# Mutations in a minibinder against Hsp15

The binder covers a patch of helices and adjoining loops on heat shock protein Hsp15 from Alphaproteobacteria, a surface where lysines and arginines lie among small polar and hydrophobic residues. The structures here are modelled, and every effect on binding is a prediction drawn from them.

Target sequence: MDKLRLDKWLWQARFFKTRTLAAKQVSGGQMRVNGDRVAKPAFGVSIDDVLTFVQGRQVRVIRIAALGTRRGPASEAQGLYEDLSPSERAAPAPERVGERPTKKDRRALDALRGD

Starting binder, a helical chain of 71 residues: SEEDIEDFFEEVDDELEEILEDDDDWDKYIEAMKEDDEKVREVLKEFGIDDEFAEKVLKMVKLMRAEEEEQ

Computed backbone of the complex, before any changes:
């Protein structure tokens, strides 16, 4: 089973602007993987793991869809995960890249996953 | 400005990530960052990072620590 370091994955998925910040966030002890608190930046995560953490002042719930190989552009990063976060504020969304999961997107992911 | 600081962090961290491709080296840098600036400088020197870039990394680390103390 392939695994990637939690800090590197968070950085590749663009939840944190730098890998240093991602590692610091994990070390701060507010990261959960599948409900278990994790404080080791080197903790190995896999596809389908569910992350719960605070980003800024919002709680994020994220399912890993792919491990990635590098930090690419935002569109590539969005493909690494499924956003399951509780209700987001619409106003903070970037105007030009305000892509939200739609019901169709979730259905497609459920069909792929529902094997 | 805050935007300038974030751009600085991103630029420095991207270059540092390129140099510290080995996860063990990355962990060593992260652990040093938790200790003090002298330890960070020592670790960066072990990786062969020149003084000019090492100063940039230390500036980033100092700014991150100042942010931490505020919160």
């Amino acid at each position: 089973m392939d695994k990637l370091r939690l800090d590197k994955w968070l950085w590749q998925a663009r939840f944190f602007k730098t890998r240093t910040l991602a590692a610091k966030q994990v070390s701060g002890g507010q990261m959960r993987v599948n409900g278990d608190r994790v404080a080791k930046p080197a903790f190995g995560v896999s596809i389908d793991d569910v992350l719960t953490f605070v980003q800024g002042r919002q709680v994020r719930v994220i399912r890993i869809a792919a491990l990635g190989t590098r930090r690419g552009p935002a569109s590539e990063a969005q493909g690494l995960y499924e956003d399951l976060s509780p209700s987001e504020r619409a106003a903070p969304a970037p105007e030009r890249v305000g892509e939200r999961p739609t019901k169709k997107d979730r259905r497609a992911l459920d069909a792929l996953r529902g094997d | 400005s805050e935007e300038d600081i974030e751009d600085f962090f991103e630029e420095v961290d991207d270059e540092l990530e390129e140099i510290l491709e080995d996860d063990d080296d990355w962990d060593k840098y992260i652990e040093a960052m938790k200790e003090d600036d002298e330890k960070v400088r020592e670790v960066l020197k072990e990786f062969g990072i020149d003084d000019e870039f090492a100063e940039k990394v230390l500036k980033m680390v100092k700014l991150m620590r100042a942010e931490e103390e505020e919160q």

Each mutant is made from, and compared with, the working design, meaning the best binder so far.

## K34->R

With K34->R in binder helix 2, the modelled interface holds about level. The lysine hydrogen-bonds to target S27, whereas arginine finds no lasting partner, so that bond appears dispensable. The working design keeps K34.

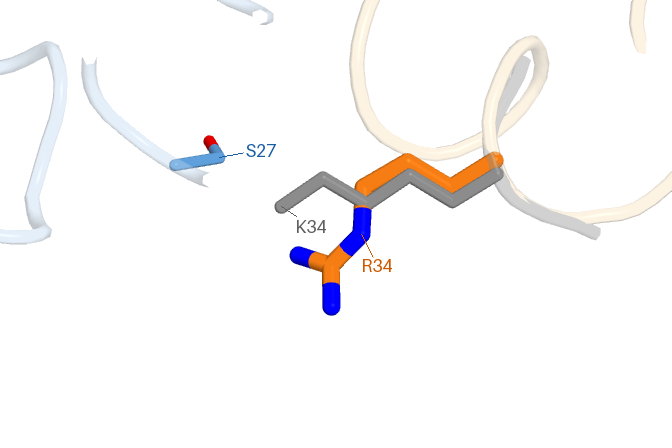
K34->R beside target S27, with the old side chain gray, the new one orange and target residues blue. Each close-up shows one of several predicted models, with close polar atoms joined by dashes; the text counts only contacts that most of the models share.

## D13->W

The modelled interface deteriorates with D13->W in helix 1. Aspartate lies against target T18 and hydrogen-bonds to T20 and to the backbone of R19 and T20. A bulky indole cannot accept such bonds, which may explain why the mutant cannot be placed reliably. D13 stays.

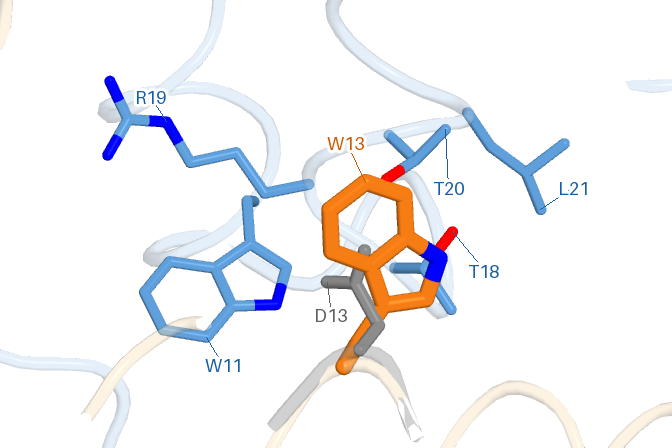
D13->W laid onto the earlier pose, with target W11, T18, R19, T20 and L21.

## F9->P

F9->P, also in helix 1, improves the modelled interface and is carried forward. Both residues only graze target T18, but binder M60 gains contact with target T20. Proline usually disturbs helices, so a shift in how the binder sits is possible; the local contacts do not explain the gain.

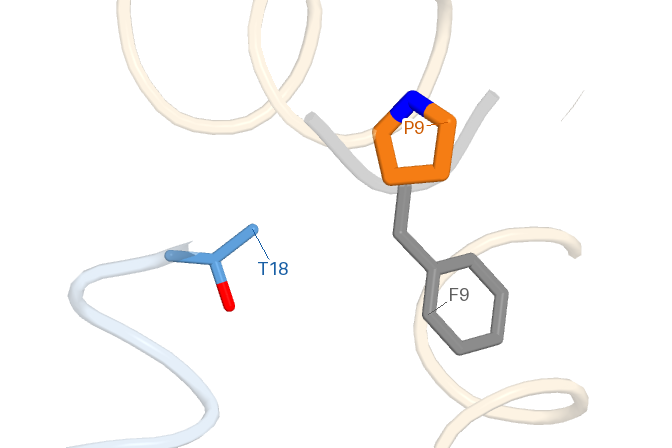
F9->P near target T18.

## E17->Q

E17->Q in helix 1 improves the modelled interface greatly and joins the working design. Glutamate forms salt bridges with target K8 and R19. Glutamine gives these up, still rests against W11 and R19, and hydrogen-bonds to R19, while binder K34 settles against target S27. A neutral group may be cheaper to strip of water here than a charge.

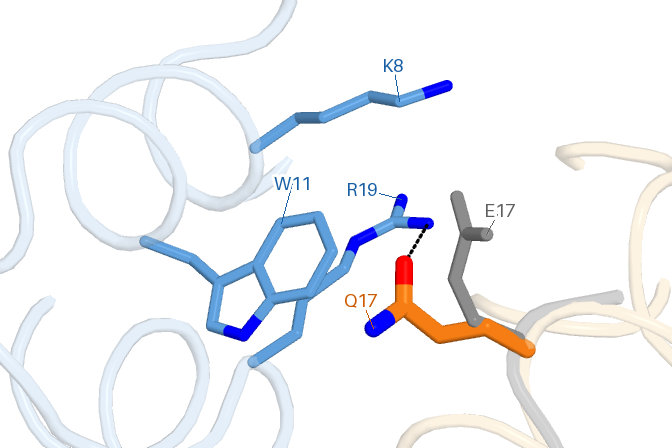
E17->Q with target K8, W11 and R19.

## D23->W

Under D23->W in helix 2, the modelled interface deteriorates sharply. Aspartate only brushes target R5 and R19, yet the tryptophan mutant has no dependable binding pose. A large ring in place of an acid probably suits this basic corner poorly, and D23 is retained.

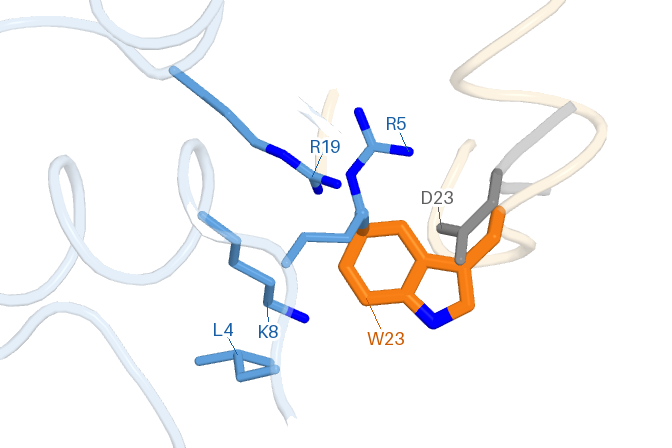
D23->W with target L4, R5, K8 and R19.

## K34->M and V40->I

Together, K34->M in helix 2 and V40->I in helix 3 improve the modelled interface, and both are kept. Methionine preserves the contact with target S27 and also reaches K24, where it replaces a like charge. Binder E68 gains a hydrogen bond to target Q25. Position 40 stays clear of the target with either residue, but could act through the fold, so neither mutation can be credited alone.

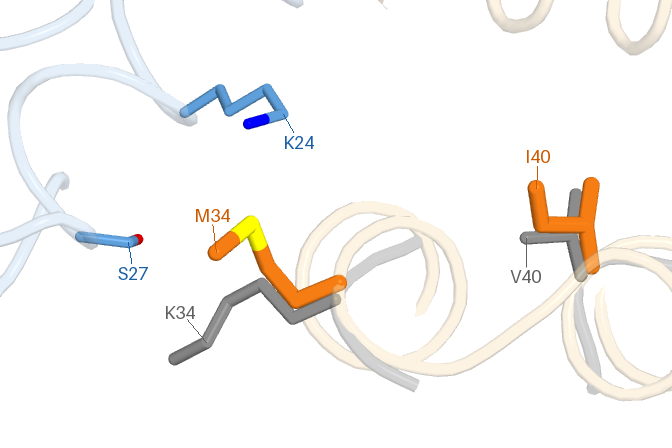
The K34->M and V40->I mutant, with target K24 and S27.

## P9->Y

P9->Y makes the modelled interface deteriorate, so proline remains. Tyrosine skims target T18 just as proline does, while binder E67 loses a salt bridge to target K17. Both aromatics tried here fare worse than proline, suggesting that a large ring is unhelpful.

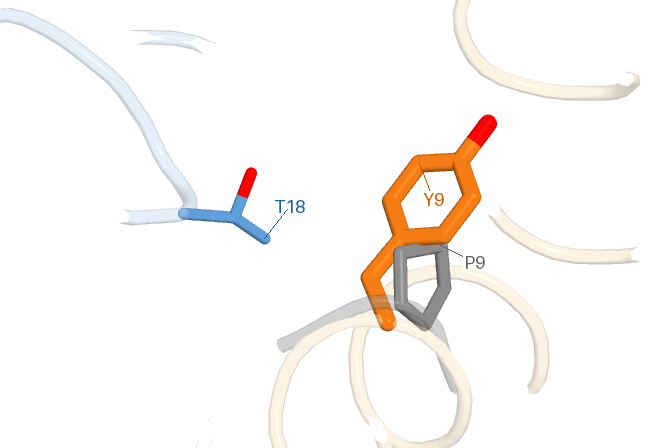
P9->Y near target T18.

## D27->M

A large deterioration of the modelled interface follows D27->M in helix 2. Methionine trades the salt bridge with target R5 for contact with loop residues P41 and A42. The charge pair seems worth much more than this hydrophobic contact, and D27 stays.

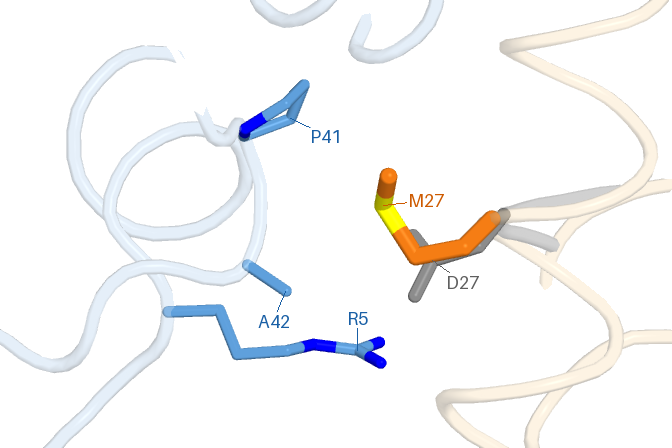
D27->M with target R5, P41 and A42.

## E67->D

E67->D in helix 4 leaves the modelled interface much as it was and is not adopted. The shorter acid loses the salt bridge to target K17, and binder Q17 loses its hydrogen bond to target R19. Neither link appears essential.

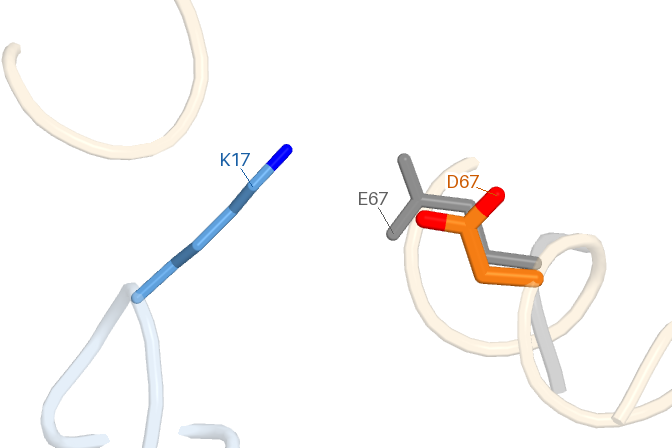
E67->D near target K17.

## I30->A and E68->Q

When I30->A in helix 2 accompanies E68->Q in helix 4, the modelled interface deteriorates. Alanine scarcely reaches target A23, against which isoleucine fits. Glutamine keeps only a hydrogen bond to target K24, where glutamate provides close contact, a salt bridge and a further bond to Q25. Binder Q17 also loses its bond to target R19. Either mutation could be responsible, and both are dropped.

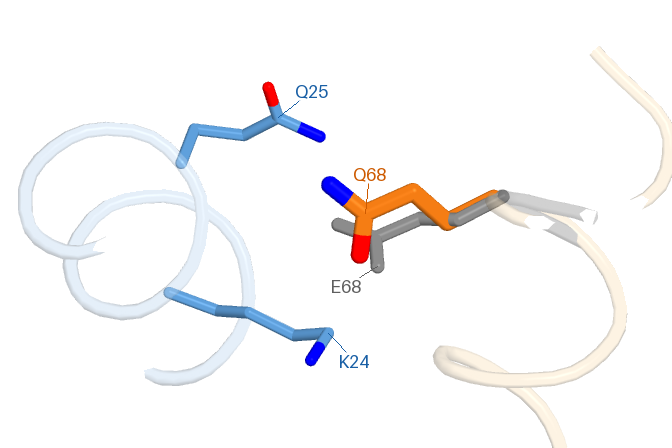
E68->Q with target K24 and Q25, the old binder laid onto the new pose.

## M60->V

The modelled interface deteriorates on making M60->V in helix 4. Methionine reaches target T20, but the short, branched valine makes no sustained contact with the target. Length probably matters here, and M60 is kept.

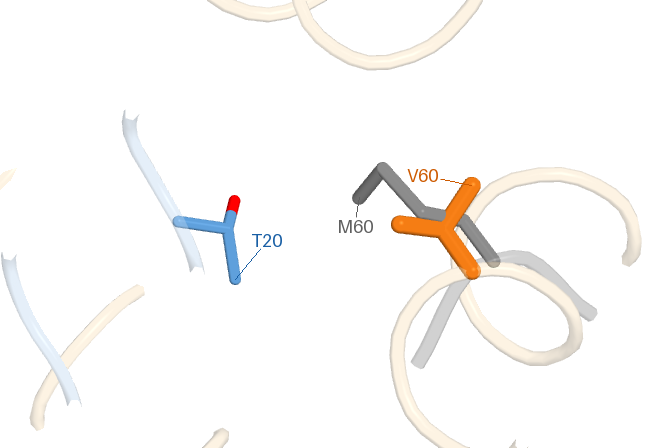
M60->V near target T20.

## M64->R

For M64->R, a turn further along helix 4, the modelled interface deteriorates. Methionine nestles against target T20, L21 and K24; arginine retains only L21, and binder E67 loses its salt bridge to target K17. A positive charge likely sits badly near these lysines. M64 remains.

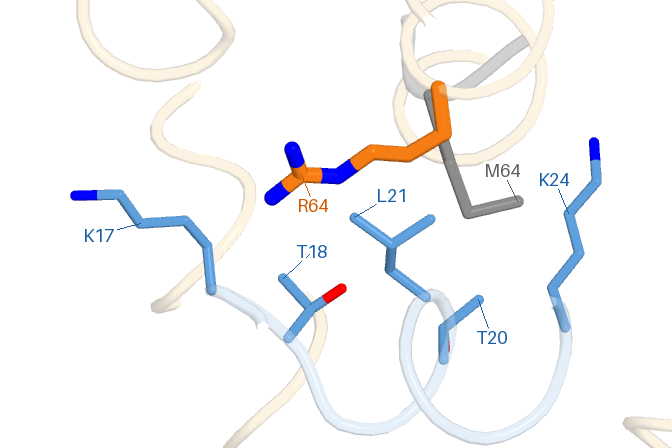
M64->R with target K17, T18, T20, L21 and K24.

## Q17->M

Little changes in the modelled interface with Q17->M, and glutamine stays. Methionine lies against target W11 and R19 without the hydrogen bond to R19. The advantage over glutamate therefore seems to come from an uncharged side chain covering these residues, with the bond optional.

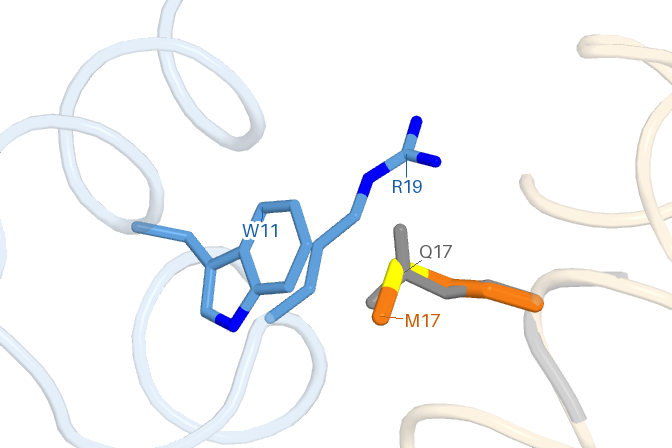
Q17->M with target W11 and R19, the old binder laid onto the new pose.

## I30->N

I30->N causes the modelled interface to deteriorate severely and is discarded. Isoleucine's fit against target A23 gives way to glancing contacts with R5, D7, A23 and P41. Binder W26 loses contact with target T20, and binder E68 its bond to target Q25. This single mutation suggests that position 30 needs hydrophobic bulk, consistent with the earlier alanine double mutant.

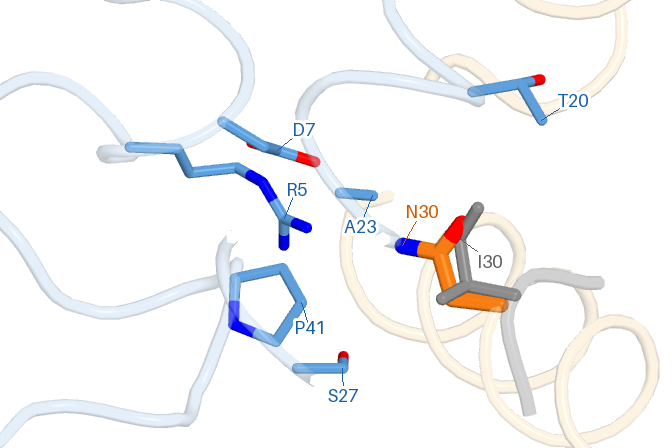
I30->N with target R5, D7, T20, A23, S27 and P41.

## D23->E

After D23->E, the modelled interface is about as good as before, and the working design keeps aspartate. Glutamate maintains contact with target R5 and adds salt bridges to R5 and R19, while binder Q17 loses its bond to R19. Either acid appears to serve; added charge pairs need not bring a net gain.

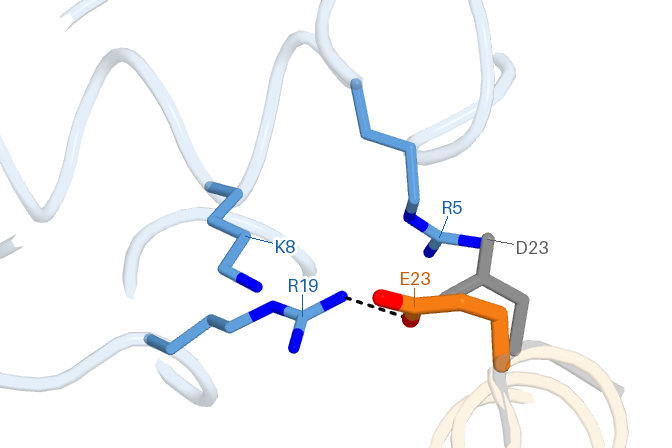
D23->E with target R5, K8 and R19.

## M33->E

With M33->E in helix 2, the modelled interface deteriorates markedly, so M33 stays. Glutamate still touches target T20 and K24 and adds a salt bridge to K24, while binder I30 gains contact with T20. However, binder R65 comes close to the like-charged K24, and binder E68 loses its bond to target Q25. Placing a carboxylate in this hydrophobic cluster probably costs more than the bridge returns.

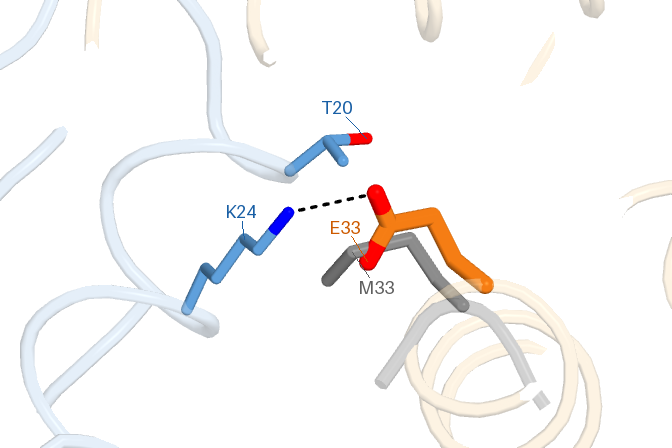
M33->E with target T20 and K24.

## E11->R

E11->R in helix 1 improves the modelled interface and is adopted. Neither side chain holds a contact with the target, and binder Q17 loses its bond to target R19, so the contacts do not account for the result. A better charge balance within the very acidic binder is one possibility.

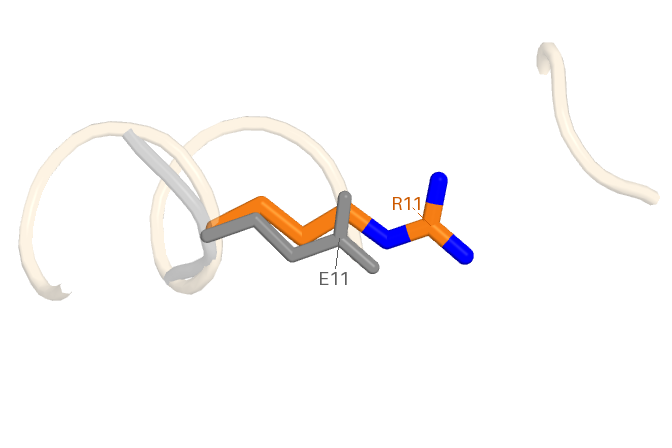
E11->R, with no target residue close enough to be drawn.

## The resulting design and the target's preferences

The best design overall carries F9->P, E11->R, E17->Q, K34->M and V40->I. Its interface is predicted with confidence and is greatly improved over the start.

Final sequence: SEEDIEDFPERVDDELQEILEDDDDWDKYIEAMMEDDEKIREVLKEFGIDDEFAEKVLKMVKLMRAEEEEQ

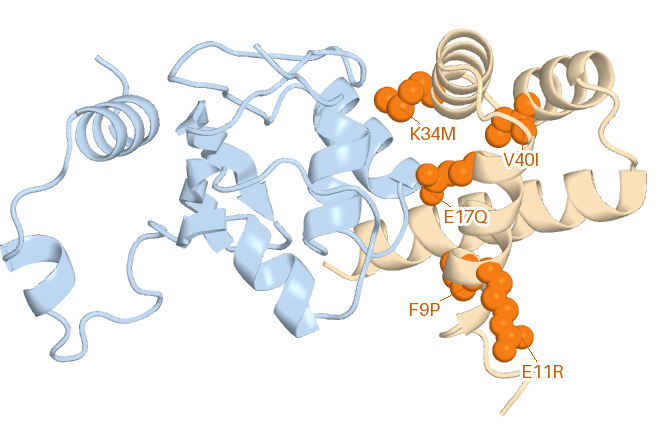
The final complex, with the target pale blue, the binder pale orange and the mutated side chains as orange spheres.

The predictions favor a hydrophobic cluster over target T20, L21, A23 and the stem of K24, supplied by binder I30, M33, M60 and M64. Binder W26 and Y29 also cover T20, with hydrogen bonds to target D7 and T20 respectively, though neither is varied here. Beside the cluster, they favor aspartate at binder position 13 for the backbone of target R19 and T20, and an acid at position 27 for target R5. Position 23 accepts either acid, position 17 prefers an uncharged glutamine or methionine against target W11 and R19, and proline outperforms aromatics at position 9. Support for M34 and E68 near target K24 comes only from double mutants.

The modelled results argue against tryptophan at binder positions 13 and 23, removing the charge at 27, and shortening the cluster's side chains or making them polar or charged. Basic as this surface is, the predictions reward acids only in particular places, and a new salt bridge does not make up for a disturbed hydrophobic cluster.